# Nanobody mutations against a Bergeyella zoohelcum DUF393 protein

The target is a DUF393 domain-containing protein from Bergeyella zoohelcum.

Target sequence: MSKNIFILYDEKCRFCTRFAHWATEKNSSLAIVPIRSKEAKQLLKKRGVHFIDLQTVYFIKEEKVNTRSLAIFNIAYHLPFPYRLLSVFKFLPRSFTDYCYKIFAKYRTKF

Starting nanobody, numbered sequentially like the target: QVQLVESGGGLVQPGRSLRLSCAASGYTIGGQYMAWYRQAPGKQRELVASIIGYDETLYADSVKGRFTISRDNGKNTVYLQMNSLKPEDTAVYYCNVYYDYYWGQGTQVTVSS

Modelled complex:
Amino acid sequence: MSKNIFILYDEKCRFCTRFAHWATEKNSSLAIVPIRSKEAKQLLKKRGVHFIDLQTVYFIKEEKVNTRSLAIFNIAYHLPFPYRLLSVFKFLPRSFTDYCYKIFAKYRTKF
Amino acid sequence: QVQLVESGGGLVQPGRSLRLSCAASGYTIGGQYMAWYRQAPGKQRELVASIIGYDETLYADSVKGRFTISRDNGKNTVYLQMNSLKPEDTAVYYCNVYYDYYWGQGTQVTVSS
Repeated sequence: MSKNIFILYDEKCRFCTRFAHWATEKNSSLAIVPIRSKEAKQLLKKRGVHFIDLQTVYFIKEEKVNTRSLAIFNIAYHLPFPYRLLSVFKFLPRSFTDYCYKIFAKYRTKF
Repeated sequence: QVQLVESGGGLVQPGRSLRLSCAASGYTIGGQYMAWYRQAPGKQRELVASIIGYDETLYADSVKGRFTISRDNGKNTVYLQMNSLKPEDTAVYYCNVYYDYYWGQGTQVTVSS
């Protein structure tokens, strides 16, 4: 099967939109999907996600779905050097990295 | 400058087939969203088919089983194979790439006896 890699992002968030466009510009194999689209709903439903959090980023590779900080680290893994280095933080406790993600997400309009 | 050029439309009899093509220049489609929309006279533009990634497709109920969307990334081109055409498929068909960012000018498809 071909490798399908998707980034589901909040299209109503300016920063999130710029991030998604930037990521796919760096790696065109990363398809970006607005979280409110029919395609996003289909992708998540096929993979057993029954509730869609409109305030989080999703990373989908094949049948696996990652959210929040883990999604960011997996996206970074698919980016060119030096951005790929960010992915090593996926080995930190998830509760800590998700906490940092939530702080960043609260203030994302300031970036 | 991004340009989308649709081709393959025309006049055909019911039951026949057409293949629409949308070739992009100035933008590499890759695995990004591509869709075909259509607009019949006096009606709103409606989604016909979409594809994202290599094989994640959606179809309108009215065309499911008859139309197939596909892509050829080597030619930066997406296709709509329209089989078993019906008079109600008569419309201007538009290529859409990257979620409303890029639109073609449209190609007329007319299905008539």

All structures and binding effects described here are computed predictions, not measurements.

## The target's strands and N-terminal loop

The first mutant carries Q32Y in the nanobody's CDR1, and it ranks far lower than the starting design. Gln32 hydrogen-bonds to the target's Thr24 and to the backbone of Leu30 and Ile32. With tyrosine, no reliable binding pose emerges, probably because a bulky ring cannot reproduce the bonds of a slender amide.

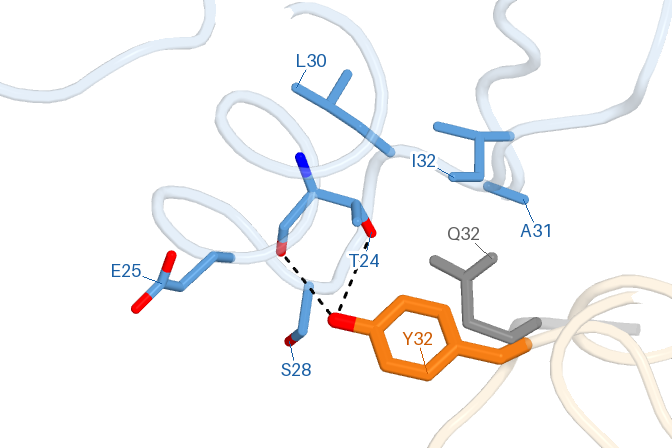
Q32Y near the target's Thr24, Leu30 and Ile32, with the old side chain gray, the new one orange and target residues blue. Here and below, any dashes link polar atoms that lie close in one sampled model; the text counts only contacts that most of the models share.

Y99D, in CDR3, sharply decreases predicted affinity. Tyr99 rests against the target's Val33 and Pro34, whereas the aspartate mutant has no dependable placement. A short, charged side chain is presumably poor cover for this hydrophobic stretch of strand.

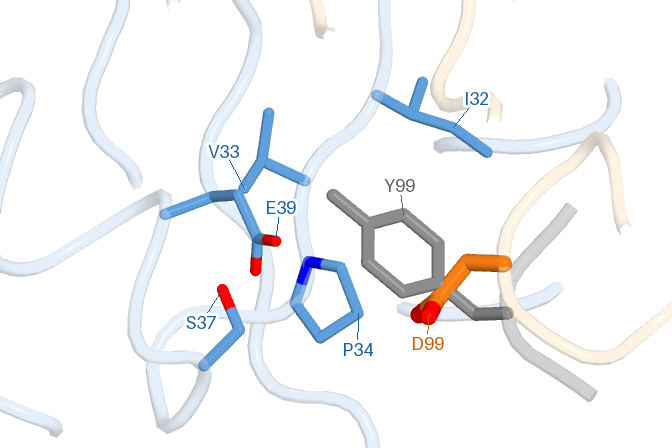
Y99D beside the target's Val33, Pro34 and Glu39.

With Y54L in CDR2, predicted binding is stronger. Tyr54 lies against the target's Ser2 and Lys3 and hydrogen-bonds through its backbone to Asn4. Leucine keeps all of this and also nestles against Asn4, suggesting that a smaller aliphatic group fits the loop more closely. This mutant becomes the incumbent, the best design so far and the basis for further mutation.

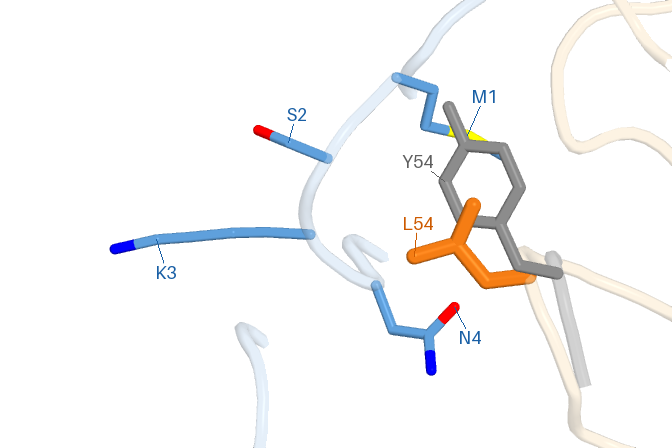
Y54L next to the target's Ser2, Lys3 and Asn4.

## CDR2 and the surface around Phe6

T57I, also in CDR2, ranks lower than the incumbent. Thr57 has no persistent contact in the incumbent's model, although its backbone bonds to the target's Gln42 in the starting design. Isoleucine only grazes Gln42, and the contacts do not explain the decline.

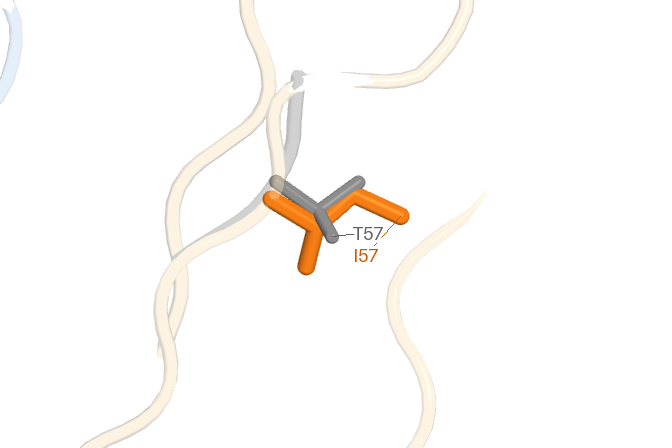
T57I, with no target residue near enough to draw.

Predicted affinity decreases steeply with G53W. The nanobody's Gly53 just brushes the target's Asn4 and Phe6, and the tryptophan mutant cannot be placed with any certainty. Glycine has no side chain, so its slight contact may reflect a tight space with no room for an indole ring.

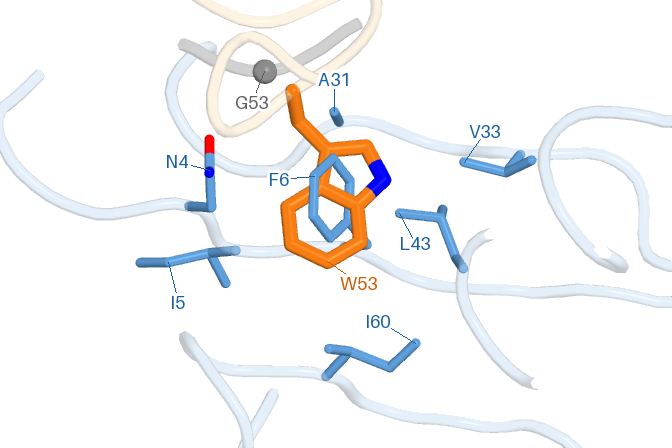
G53W, overlaid on the earlier design's pose, among the target's Asn4, Phe6, Ala31 and Val33.

E56Y makes predicted binding weaker. The nanobody's Glu56 lies against the target's Phe6 and Leu43 and forms salt bridges with Lys46 and Arg47. Tyrosine keeps the hydrophobic contacts, touches Glu39 and hydrogen-bonds to Gln42, but loses the salt bridges. The pose also shifts: the nanobody's Gly31 gains backbone hydrogen bonds, while Gln32 loses its bonds to the target's Thr24 and Ile32. The new contacts apparently do not repay the lost charge pairing and the disturbance in CDR1.

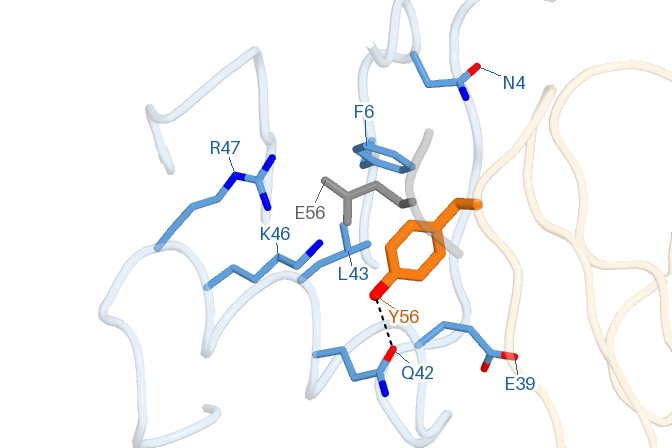
E56Y near the target's Phe6, Gln42, Leu43, Lys46 and Arg47.

The mutant combining Q32S, D55H and E56D ranks far lower. It yields no trustworthy pose, and all three original residues had polar partners on the target: Gln32 at the strand edge, Asp55 at Asn4, and Glu56 at Lys46 and Arg47. Serine and aspartate keep the polarity of the residues they replace but may lack the reach. The blame cannot be assigned to any one mutation.

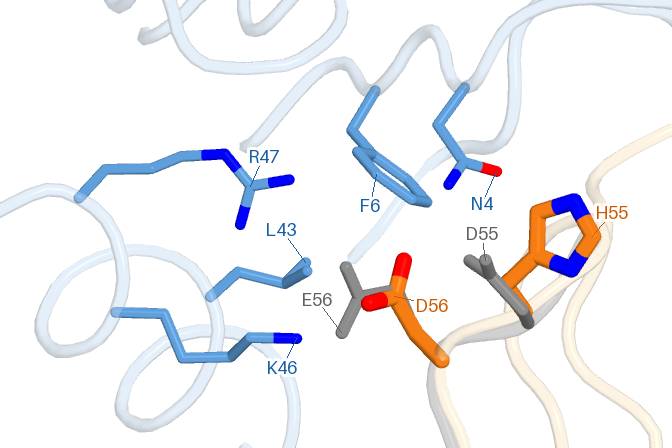
E56D and D55H, overlaid on the earlier design's pose, near the target's Asn4, Phe6, Lys46 and Arg47.

## CDR1, CDR3 and the target's His21 and Glu39

G31P and M34S in CDR1, together with Y98N in CDR3, increase predicted affinity. Gly31 shares a backbone hydrogen bond with the target's Ser28, whereas proline sits against Ser28, Ser29 and Ala31 and may also stiffen its own loop. Neither residue at position 34 makes a lasting contact. Asn98 only skims the target's His21, giving up tyrosine's hydrogen bond there and its packing against His21 and Ile32. The nanobody's Gln32 also loses its bond to Thr24.

Proline is a plausible source of the gain, but no mutant isolates it. All three mutations enter the incumbent.

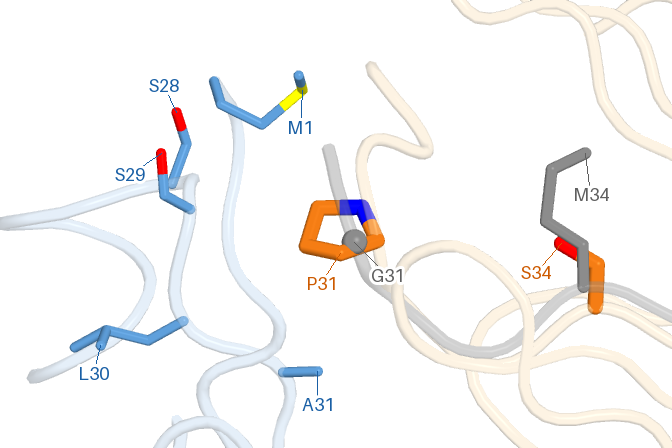
G31P and M34S, shown with the target's Ser28, Ser29 and Ala31.

On this new background, Q32Y again makes predicted binding much weaker. This time there is a pose to inspect: tyrosine touches and hydrogen-bonds to the target's Thr24, but glutamine's bonds to the Leu30 and Ile32 backbone are gone. Since the incumbent does without the Thr24 bond, the backbone bonds appear to be the valuable ones. An amide can both donate and accept, which suits an exposed strand edge.

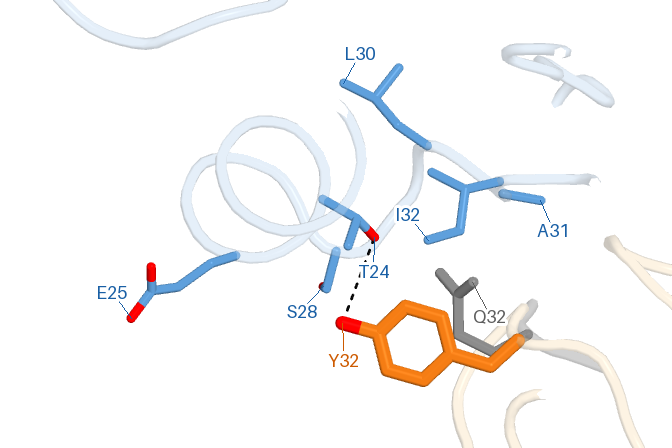
Q32Y beside the target's Thr24, Leu30 and Ile32.

N98D leaves predicted affinity about the same. Aspartate turns asparagine's faint contact with the target's His21 into a hydrogen bond. That bond may earn little more than it costs to strip water from a carboxylate, and the incumbent keeps Asn98.

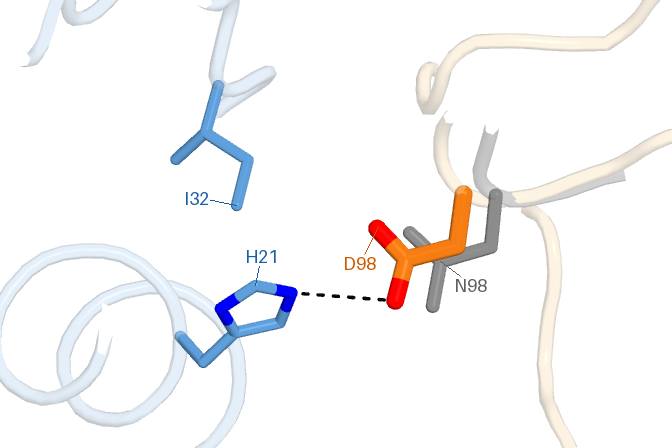
N98D near the target's His21 and Ile32.

Y33R, in CDR1, ranks higher. Tyr33 leans on the target's Glu39, a helix residue, and arginine preserves that contact while adding a salt bridge. The nanobody's Tyr99 also comes into contact with Glu39. Charge complementarity is the likely benefit, delivered by a side chain long enough to keep the packing. Arg33 joins the incumbent.

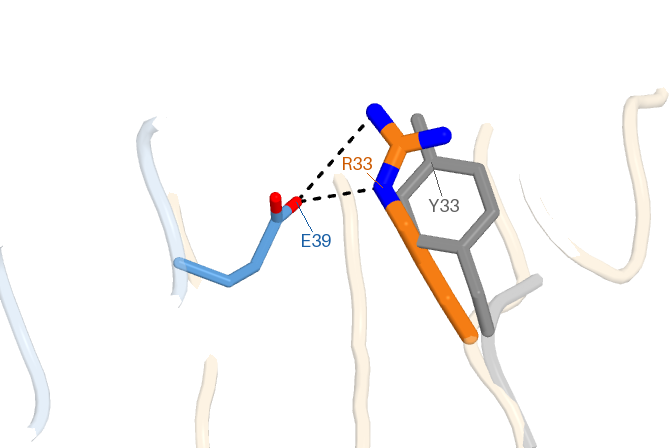
Y33R with the target's Glu39.

D100E, in CDR3, ranks about level with the incumbent and is not adopted. Neither acid engages the target consistently, so extra length with the same charge has no evident partner to reach.

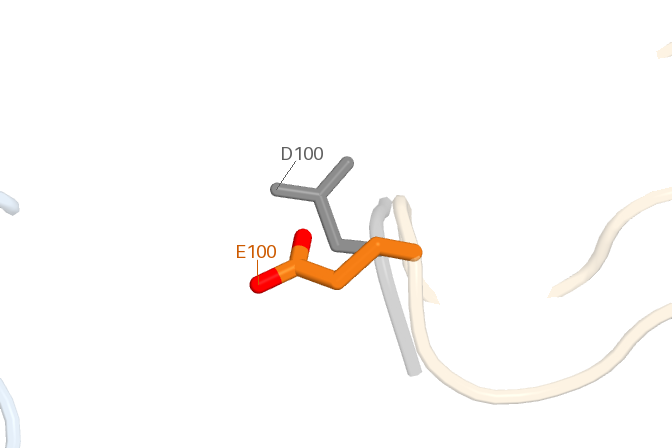
D100E, with no target residue within drawing range.

## Across the three loops

Predicted binding is weaker when R33Y, L54I and D55T are combined. Ile54 reproduces leucine's contacts with the target's N-terminal loop, and Thr55 keeps the hydrogen bond to Asn4. Tyr33, however, gives up the salt bridge to the target's Glu39, and the nanobody's Tyr99 loses its packing against Ser37 and Glu39 and its hydrogen bond to the latter. Undoing Y33R is the likeliest cause, given that mutation's effect alone, though the other two may contribute.

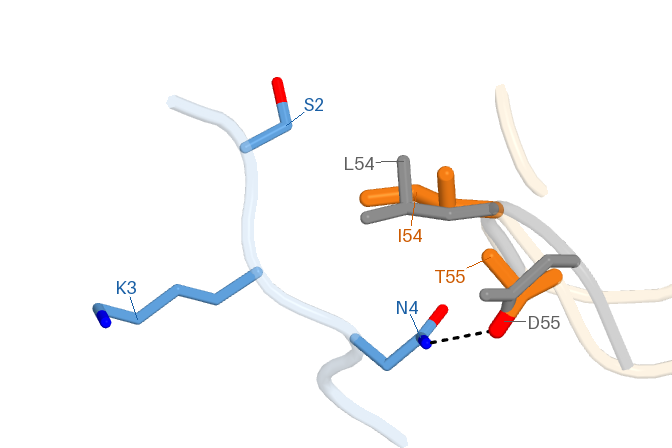
L54I and D55T along the target's Ser2, Lys3 and Asn4.

Together, Q32W, L54D and Y101T greatly decrease predicted affinity. Trp32 contacts the target's His21 and Ile32 but forfeits glutamine's backbone bonds. Asp54 retains only a glancing touch on Ser2 and Asn4, and Thr101, in CDR3, loses tyrosine's contact with His21. The nanobody's Pro31 and Ile52 also part from the target's Ala31. The result echoes Q32Y, but with all three loops losing contacts, no single cause can be separated.

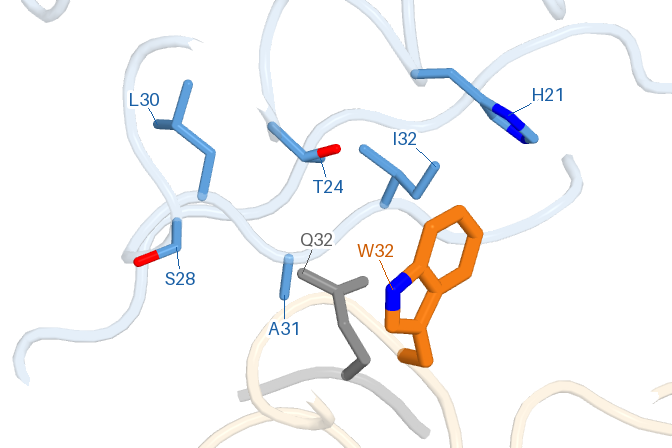
Q32W among the target's His21, Thr24, Leu30 and Ile32.

A mutant with I29L, T57I and D100E shows essentially unchanged predicted binding, so the incumbent stays. Nanobody positions 29 and 100 have no stable contact before or after. Position 57 hydrogen-bonds to the target's Gln42 through its backbone, which either side chain allows. T57I alone ranked lower earlier, so its effect may depend on the surrounding sequence.

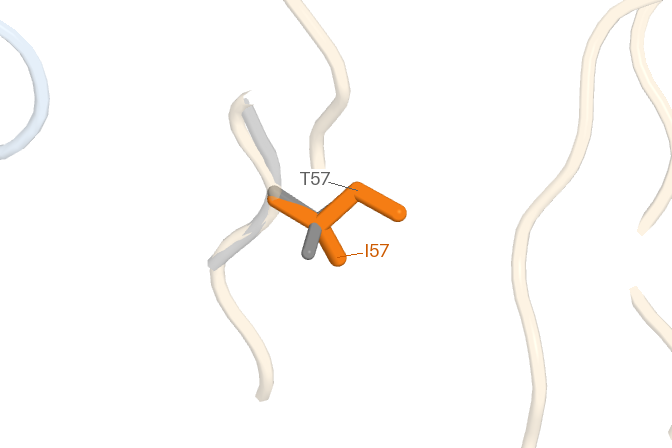
T57I, with no target residue close enough to appear.

G30R, in CDR1, makes no real difference to predicted affinity and is not retained. Gly30 has no regular target partner, and arginine only brushes the target's Ser2 and Ser28. Unlike Arg33, this added positive charge forms no salt bridge.

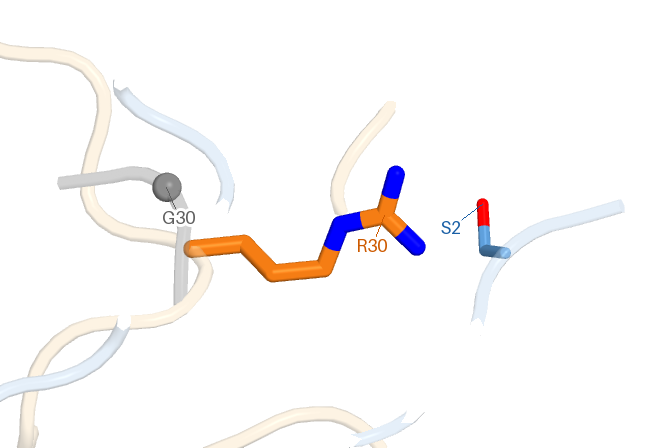
G30R near the target's Ser2.

## CDR2 from the N-terminal loop to the helix

G53D ranks far lower than the incumbent. Where glycine lightly touches the target's Asn4, Phe6 and Ala31, aspartate hydrogen-bonds to Ser2 and Asn4 and presses against Phe6. CDR1 gains contacts too, but the nanobody's Ile52 loses Ala31, and Leu54 loses both Lys3 and its backbone bond to Asn4. Taken with G53W, this suggests that a side chain here crowds the interface or distorts a turn that needs glycine, even when it forms bonds of its own.

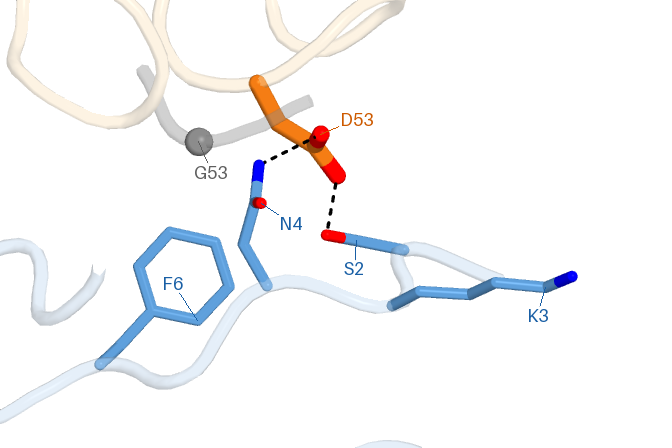
G53D among the target's Ser2, Lys3, Asn4 and Phe6.

With L58Y, predicted affinity decreases. The nanobody's Leu58 spans Lys38, Glu39 and Gln42 on the target's helix, while tyrosine keeps only Lys38. The nanobody's Ile52 also loses the target's Ala31. Branched leucine seems to fit among these side chains better than a longer, flat ring.

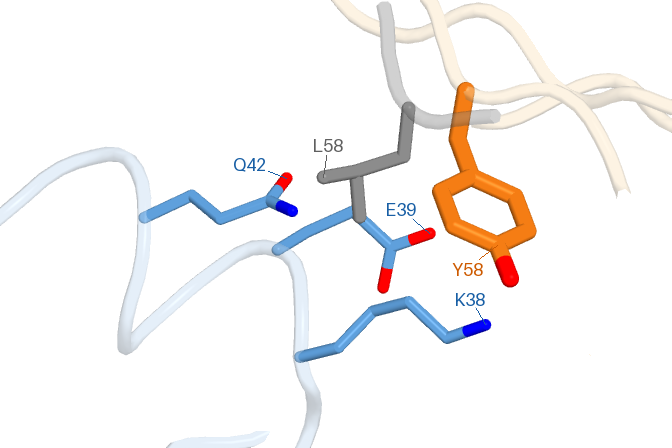
L58Y against the target's Lys38, Glu39 and Gln42.

## What the target asks of a binder

The best design overall carries G31P, Y33R, M34S, Y54L and Y98N. It ranks far higher than the starting nanobody, and its interface is predicted with confidence.

Final sequence: QVQLVESGGGLVQPGRSLRLSCAASGYTIGPQRSAWYRQAPGKQRELVASIIGLDETLYADSVKGRFTISRDNGKNTVYLQMNSLKPEDTAVYYCNVNYDYYWGQGTQVTVSS

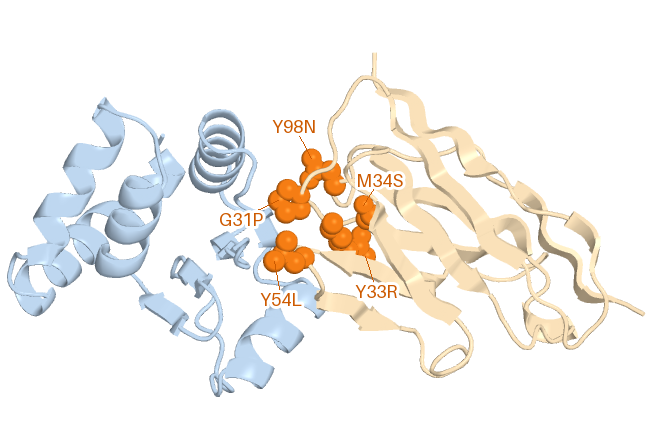
The final complex, with the target pale blue, the nanobody pale orange and side chains that differ from the start as orange spheres.

The predictions favor long polar side chains with specific partners: the nanobody's Gln32 for the backbone of the target's Leu30 and Ile32, Arg33 for Glu39, and Glu56 for Lys46 and Arg47. Around them, they favor leucine at 54 against the N-terminal loop, leucine at 58 against the helix, and tyrosine at 99 across the target's Pro34, Ser37 and Glu39. Position 53 appears to need glycine.

The modelled interface also draws on the nanobody's Ile52 over the hydrophobic Phe6, Ala31 and Val33, Pro31 by Ser29 and Ala31, Tyr101 by His21, and hydrogen bonds from Ser50 to Glu39 and Asp55 to Asn4. None of these was tested alone. The changes tried at nanobody positions 29, 30 and 100 offer little.

The predictions argue against aromatic rings at 32, 56 and 58, against aspartate at 99, and against filling the space at 53. On this target, an added hydrogen bond does not guarantee stronger predicted binding, especially when it comes at the expense of established contacts.